Biochemist: The target is an H-type lectin domain-containing protein from Eubacteriales, possibly a single domain of it: MYYYPYDAYVAQPQQPPLGFPWFPQPENRIIETGTTLKNRTGRLSIQFRKNFTRPPVVVISPYWRGQGSQVGYVETIESVSRNGFTVVSNNAADNYYINWIAIQEN

The starting minibinder is: MTPAELERKFAEIHAEHAPGRRPAIFAYRDPDGEISGLIILTDLDRSSRDGARNPAIQVYDAETDRILVFPGITRAEARRVVDAMGAVPLD

Predicted complex (target, then binder):
């Protein structure tokens, strides 16, 4: 059994300044991640599962499972809405995925 | 994530890296305040010439228990992702 630490209760004089940067409070921050197969050329529309209130910032990266990554392809985000985003690529490989992060600040 | 799950996952991540090459690990939260995942940055804060090229962002999503790899992210982009996710450093 551990006794109550006294200095934890006198920490108020040691409390960091309110707000940023000690304890950022991302109360409005909504984050979703995913991995989506893209096995056809052209557009792939990816739907968010979370309820964004406005179009989030989206970061994508290609991801290859197994052998034989395809070089020379360019992945472009065509559009972003609060419900999803569209990525465009000429890659149709069966093992090609889009890893993505969607972030709504505030 | 519970504190026990976080400690276990933190240890697993550290065990996967070469001795002396600890990644910087950050935790991010969902709107309810629960830790919902980790950001794992290898070699991001090293000043060595060998460790400075092409840092990788890996994102552990606790809901799916998966690590997503984002290669080719610059140091500036990695910092922006950490800041945008509101992630805070773990030891």
């Amino acid at each position: 059994m551990y006794y109550y630490p006294y200095d934890a209760y006198v920490a108020q004089p040691q409390q960091p300044p309110l707000g940023f940067p000690w304890f950022p409070q991302p109360e409005n921050r909504i984050i979703e991640t995913g991995t989506t197969l893209k096995n056809r050329t052209g557009r792939l529309s990816i739907q968010f599962r979370k309820n964004f209130t406005r179009p989030p910032v989206v970061v994508i990266s290609p991801y290859w499972r197994g052998q034989g990554s395809q070089v020379g392809y360019v992945e472009t985000i065509e559009s972003v809405s609060r419900n999803g985003f569209t990525v465009v690529s000429n890659n149709a490989a069966d093992n090609y995925y889009i890893n993505w992060i969607a972030i709504q600040e505030n | 994530m519970t504190p026990a799950e976080l400690e276990r996952k933190f240890a697993e991540i550290h065990a996967e890296h070469a001795p002396g090459r600890r990644p910087a690990i950050f935790a991010y939260r969902d709107p309810d305040g629960e830790i919902s995942g980790l950001i794992i940055l290898t070699d991001l804060d090293r000043s060595s010439r060998d460790g400075a090229r092409n840092p990788a962002i890996q994102v552990y999503d606790a809901e799916t228990d998966r690590i997503l790899v984002f290669p080719g992210i610059t140091r500036a982009e990695a910092r922006r992702v950490v800041d945008a996710m509101g992630a805070v450093p773990l030891d």

Structural biologist: All structures and outcomes here come from computational prediction, not from measurement.

Biochemist: The first trial is Glu63→Leu, in a binder loop that makes no steady contact with the target. How does it fare?

Structural biologist: It comes out behind the starting design, which stays our reference, the best design so far. The variant has no reliably predicted pose, and the contacts don't explain why.

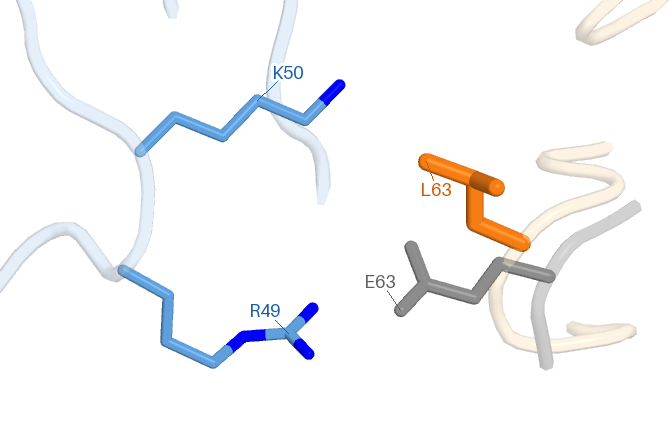
Glu63→Leu overlaid on the reference pose, with the old side chain gray, the new one orange, and target Arg49 and Lys50 blue. In every panel, a dashed line is a polar contact in that particular model; the discussion ignores those that don't recur across predictions.

Biochemist: Binder Asp61, on strand 3, hydrogen-bonds to target Thr33. What about Asp61→Glu?

Structural biologist: The prediction puts it behind and cannot place it with confidence. The charge is unchanged, so the extra methylene may push the carboxylate out of position for that bond.

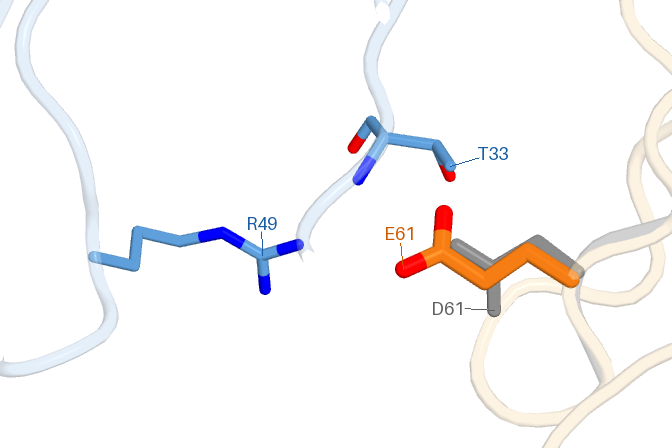
Asp61→Glu overlaid on the reference pose, beside target Thr33 and Arg49.

Biochemist: Next come Ile25→Ala, Tyr28→Ile, Phe70→Ala and Met85→Lys together. What do the old residues touch?

Structural biologist: On binder strand 1, Ile25 has no regular partner and Tyr28 rests on target Ile31. Phe70, on strand 4, lies against target Ile60, Ser61, Asn99, Trp100 and Ile101. Met85, in helix 2, meets target Ile31, Ile101 and Ile103. The variant falls behind, without a dependable pose. Lost hydrophobic packing is a likely cause, though no single replacement can be blamed.

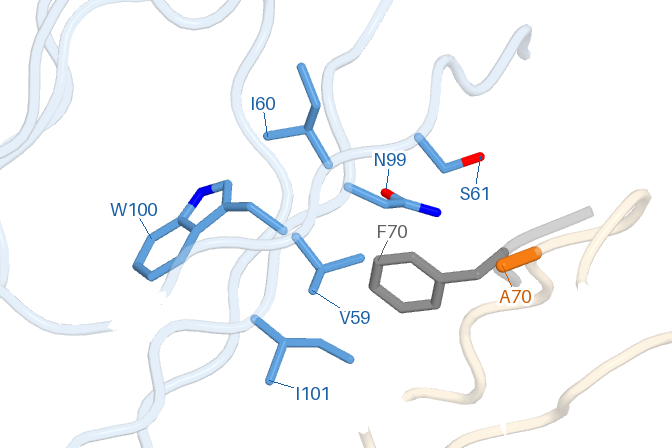
Phe70→Ala overlaid on the reference pose, with target Val59 to Ser61 and Asn99 to Ile101.

Biochemist: Now Ala24→Gly on strand 1, Pro55→Phe on strand 3, and Pro31→Leu and Ile73→Leu in loops. Only Pro31 has any regular contact, grazing target Glu27, Arg29 and Ile30.

Structural biologist: This comes out far ahead, and all four replacements enter the reference. In a shifted pose, Leu31 meets target Asn28 and Leu73 meets target Ala8, while Gly24 and Phe55 have no steady partners. Binder His17, Ala18 and Thr42 pick up target Tyr2, although binder Leu68 leaves target Gly34 and binder Val69 loses its backbone hydrogen bond to target Asn99. Removing two prolines may let the backbone settle differently, but the credit belongs to the whole set.

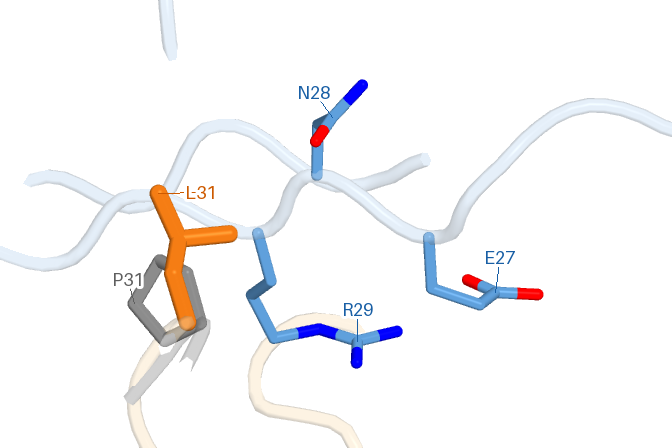
Pro31→Leu near target Glu27, Asn28 and Arg29, with the old binder overlaid on the new pose.

Biochemist: On that reference, what about Glu63→Tyr, Leu68→Ile, Arg80→Tyr and Asp83→Glu?

Structural biologist: Glu63 now brushes target Lys50, and Leu68, on strand 4, rests on target Asn99. In helix 2, Arg80 hydrogen-bonds to target Gln12 and forms a salt bridge with target Glu105, while Asp83 skims target Arg29. The combination lands far behind. With no trustworthy pose, the contacts cannot say which replacement is responsible.

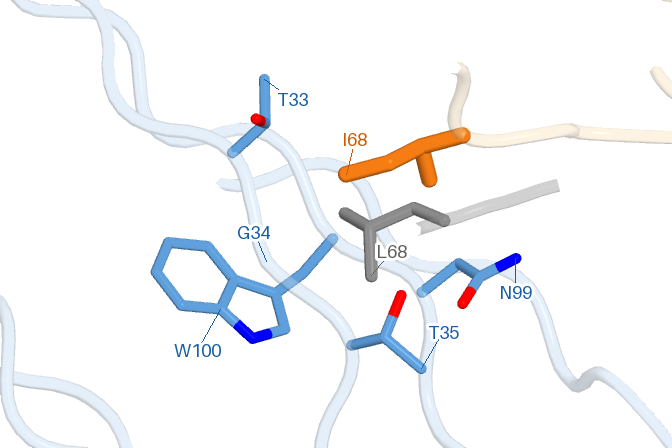
Leu68→Ile with target Thr33, Gly34, Thr35, Asn99 and Trp100.

Biochemist: And Ser48→Arg, at a loop position with no lasting target contact?

Structural biologist: It comes out about level, so the reference keeps serine. Arginine finds no partner either, which probably explains why the added charge matters little.

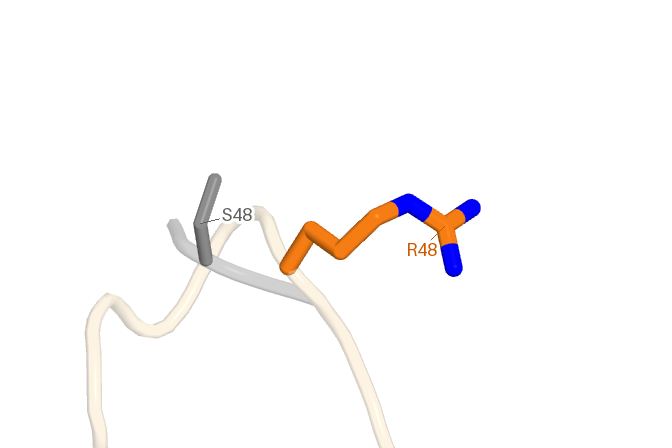
Ser48→Arg, with no target residue near enough to draw.

Biochemist: The next trial combines Leu31→Val, Thr42→Ile, Gly72→Ala and Leu73→Glu. Thr42, on strand 2, touches target Tyr2, while the loop residues Leu31, Gly72 and Leu73 meet target Asn28, Asp7 (faintly) and Ala8, respectively.

Structural biologist: That one trails the reference. The pose shifts, and Val31 contacts target Asn28 and Arg29, pairing backbones with the latter. The other three positions lose their contacts, and hydrogen bonds to target Tyr2 and Tyr4 disappear. Those losses plausibly outweigh the gain.

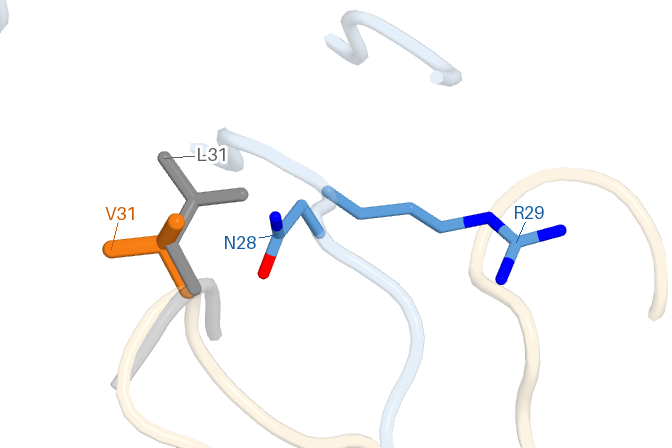
Leu31→Val near target Asn28 and Arg29, with the old binder overlaid on the new pose.

Biochemist: Binder Glu34 sits in a loop without a steady target partner. Where does Glu34→Arg land?

Structural biologist: Roughly even with the reference, and it isn't kept. Arginine also stays unengaged, so the sign of the charge seems unimportant here.

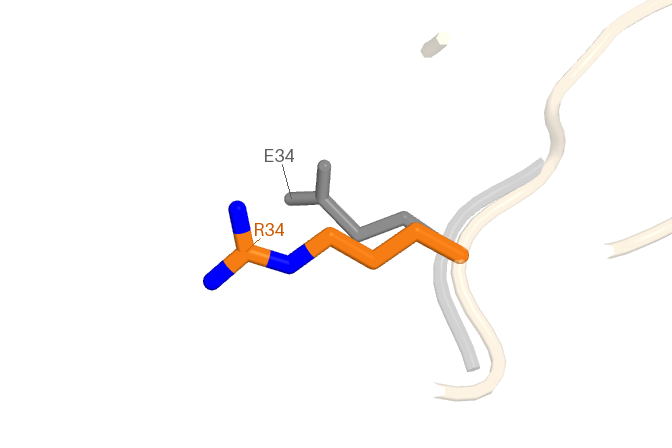
Glu34→Arg, with no target residue within drawing range.

Biochemist: What about Leu68→Gln alone, where leucine lies against target Asn99?

Structural biologist: It drops far behind in the prediction. Glutamine hydrogen-bonds to target Thr33, but with the binder in a different pose. A polar amide apparently cannot substitute for leucine's nonpolar fit.

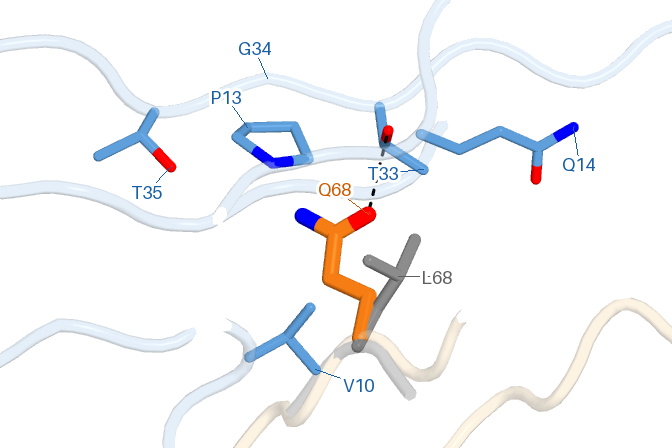
Leu68→Gln near target Val10, Pro13, Gln14 and Thr33 to Thr35, with the old binder overlaid on the new pose.

Biochemist: And Leu68→Tyr, starting from that same contact?

Structural biologist: Also far behind, this time with no convincing pose. The ring may be too bulky. Together with glutamine, it suggests that both leucine's shape and its nonpolar character matter.

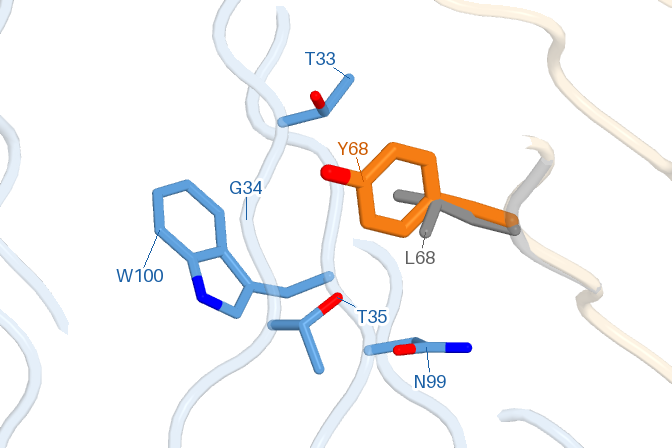
Leu68→Tyr overlaid on the reference pose, with target Thr33 to Thr35, Asn99 and Trp100.

Biochemist: Next is Arg80→Val in helix 2. Arginine leans on and hydrogen-bonds to target Gln12, and pairs its charge with target Glu105.

Structural biologist: Valine comes out ahead and joins the reference. The binder adopts a different pose, with Val80 against target Val57 and Val59. A compact hydrophobic side chain on those nonpolar strand residues seems to serve better than the earlier polar contacts, though the wider rearrangement may contribute.

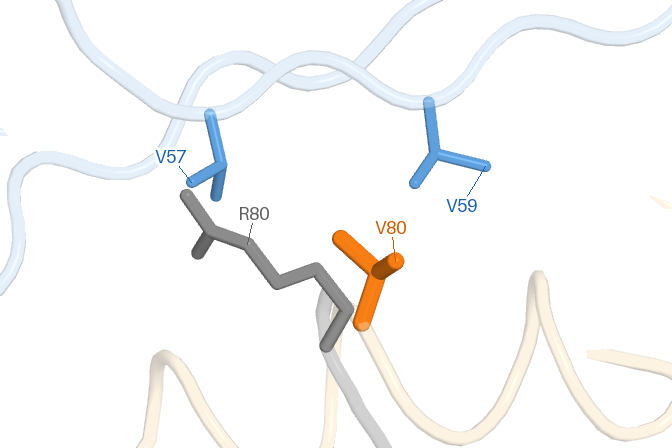
Arg80→Val near target Val57 and Val59, with the old binder overlaid on the new pose.

Biochemist: In this reference, binder Met85 covers target Arg29, Ile31 and Ile103, with a backbone hydrogen bond to that arginine. What does Met85→Lys do alone?

Structural biologist: It puts the design far behind. The pose shifts, lysine lies against target Glu105, and binder Ala27 and Arg29 lose their packing along target Pro26 to Asn28. Binder Val81 gains target Ile101, but that probably cannot offset trading methionine for a charged group at an isoleucine patch.

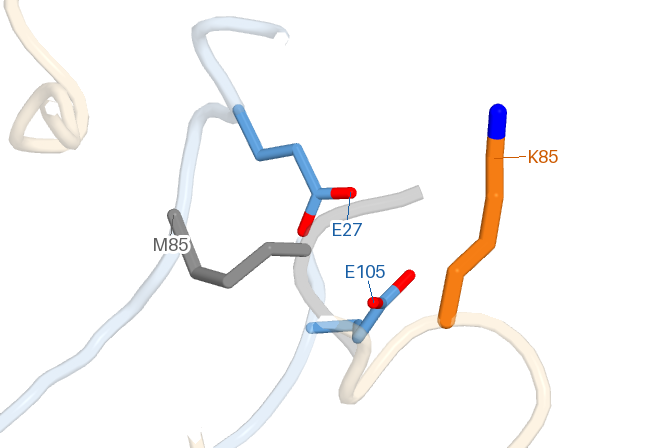
Met85→Lys near target Glu27 and Glu105, with the old binder overlaid on the new pose.

Biochemist: Binder Glu63 now forms a salt bridge with target Lys50. How does Glu63→Asn compare?

Structural biologist: The reference stays ahead. Asparagine holds no steady contact, presumably because it is shorter and uncharged. Binder Phe10 also loses its packing with target Phe20, as does binder Met85 with target Arg29.

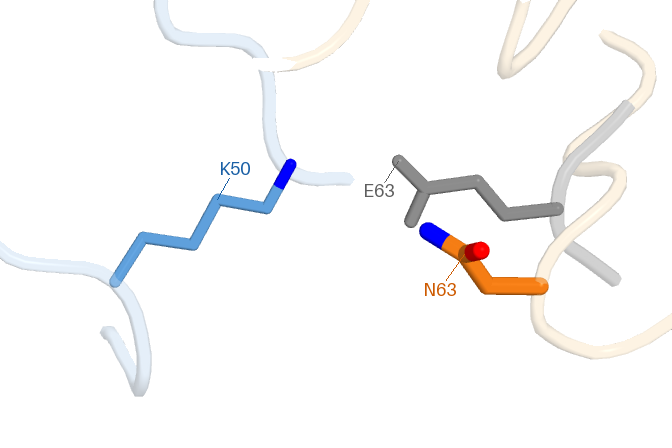
Glu63→Asn beside target Lys50.

Biochemist: What about Leu6→Asn, Arg29→Leu, Glu63→Thr and Pro71→Ile together?

Structural biologist: Leu6, in helix 1, rests on target Trp22. Binder Arg29, on strand 1, runs along target Pro26 to Asn28 and pairs backbones with target Glu27 and Arg29. Glu63 has its salt bridge, and loop residue Pro71 just reaches target Ser61. The variant ends up far behind, its placement uncertain. Disturbing hydrophobic packing and a charge pair at once could explain that, but the effects can't be separated.

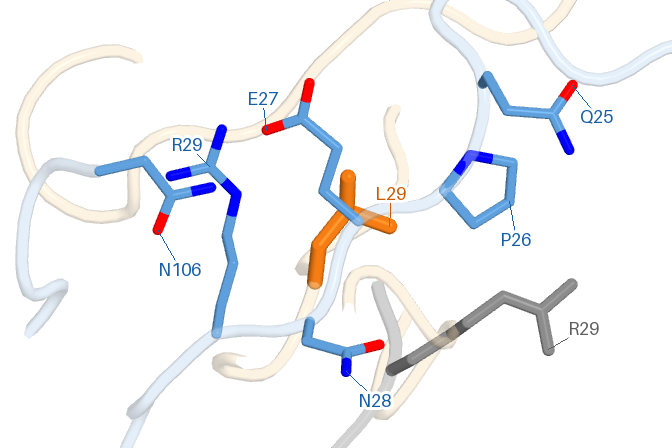
Binder Arg29→Leu overlaid on the reference pose, with target Gln25 to Arg29 and Asn106.

Biochemist: Now Tyr28→Phe, Phe55→Pro, Phe70→Ala and Val80→Arg. Tyr28 touches target Arg29 and Ile31, Phe55 has no regular partner, Phe70 spans target Val59 to Ser61 and Asn99 to Ile101, and Val80 meets target Val57 and Val59.

Structural biologist: The prediction leaves this far behind and offers no reliable pose. Removing the Phe70 ring and undoing the favorable valine are both plausible causes, though this trial isolates neither.

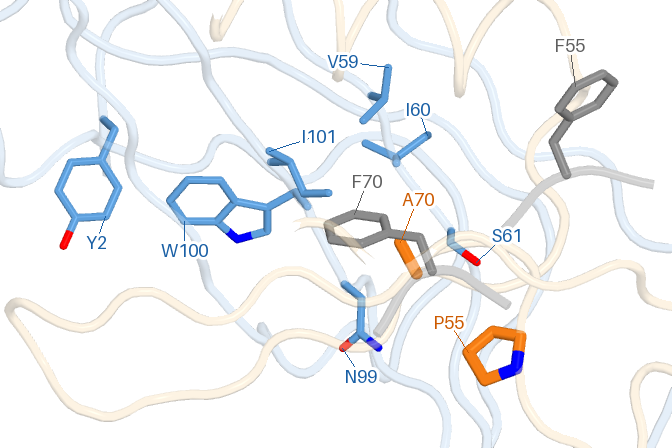
Phe70→Ala and Phe55→Pro, with target Tyr2, Val59 to Ser61 and Asn99 to Ile101.

Biochemist: Then Leu6→Tyr, Phe55→Tyr, Leu73→Phe and Ala87→Gln. Leu6 contacts target Trp22 and Leu73 now sits on target Val59, while Phe55 and loop residue Ala87 lack steady contacts.

Structural biologist: These come out far behind, and the binder can't be confidently positioned. Aromatic rings might crowd the places where the leucines fit, but that is only an inference from a combined change.

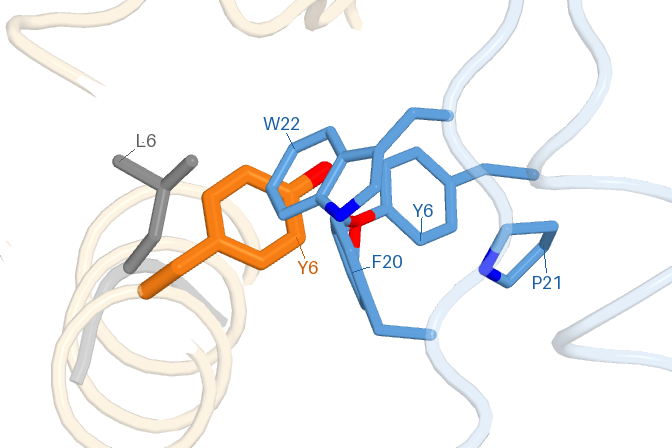
Leu6→Tyr overlaid on the reference pose, with target Tyr6, Phe20, Pro21 and Trp22.

Biochemist: How about Ala27→Leu, Pro71→Arg, Arg75→Tyr and Val88→Ile? Ala27, on strand 1, sits against target Pro26, and Pro71 grazes target Ser61. Arg75 in helix 2 and Val88 in a loop have no lasting partners.

Structural biologist: The set falls far behind. In a different pose, Arg71 lies on target Tyr4 and pairs backbones with target Ala8, while Leu27, Tyr75 and Ile88 hold no steady contacts. The new interactions apparently don't make up for leaving the reference arrangement.

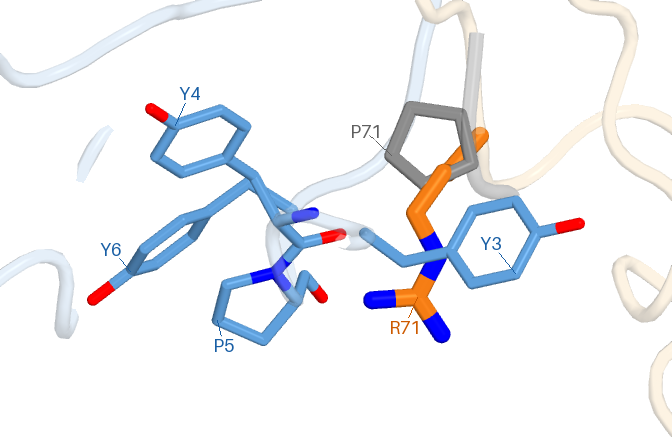
Pro71→Arg near target Tyr3, Tyr4, Pro5 and Tyr6, with the old binder overlaid on the new pose.

Biochemist: And Phe70→Tyr, adding a hydroxyl to the ring that covers target Val59 to Ser61 and Asn99 to Ile101?

Structural biologist: It comes out far behind in the prediction. The pose changes, and tyrosine hydrogen-bonds to the backbone of target Trp100 but gives up target Val59 and Ile60. Satisfying the hydroxyl may draw the ring away from its nonpolar seat.

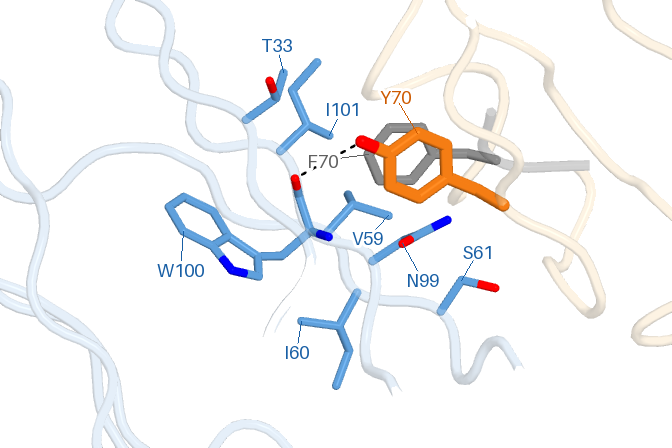
Phe70→Tyr with target Thr33, Val59 to Ser61 and Asn99 to Ile101.

Biochemist: Which design is best overall?

Structural biologist: The one carrying Ala24→Gly, Pro31→Leu, Pro55→Phe, Ile73→Leu and Arg80→Val. It comes out far ahead of the start, with a confidently predicted interface: MTPAELERKFAEIHAEHAPGRRPGIFAYRDLDGEISGLIILTDLDRSSRDGARNFAIQVYDAETDRILVFPGLTRAEARVVVDAMGAVPLD

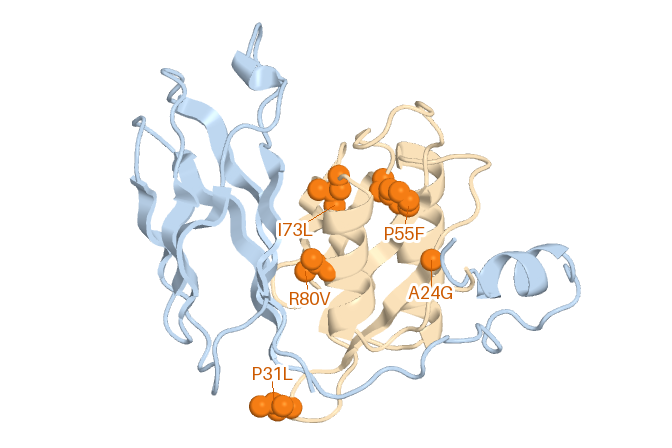
The final complex, with the target pale blue, the binder pale orange, and side chains that differ from the start as orange spheres.

Biochemist: So what does this target want from a binder?

Structural biologist: The predictions favor closely fitting nonpolar side chains over the target's strands, around its Ile31, Val57, Val59, Asn99, Ile101 and Ile103. On the binder, single replacements support phenylalanine at 70, leucine at 68, valine at 80 and methionine at 85. They also favor a short acid at 61 for target Thr33, and glutamate at 63 for target Lys50.

In the final model, binder strand 1 follows target Pro24 to Ile31, secured partly by backbone hydrogen bonds. Binder Leu6 and Phe10 cover target Trp22 and Phe20, and binder Leu73 meets target Val59. No trial isolates those positions, so their preferences are less certain.

The predictions disfavor charge or polar groups on the hydrophobic patch, a bulky ring at binder position 68, and a longer acid at 61. Arginine at the unengaged loop positions 34 and 48 changes little, and a new hydrogen bond at 68 or 70 does not appear to repay the packing it displaces.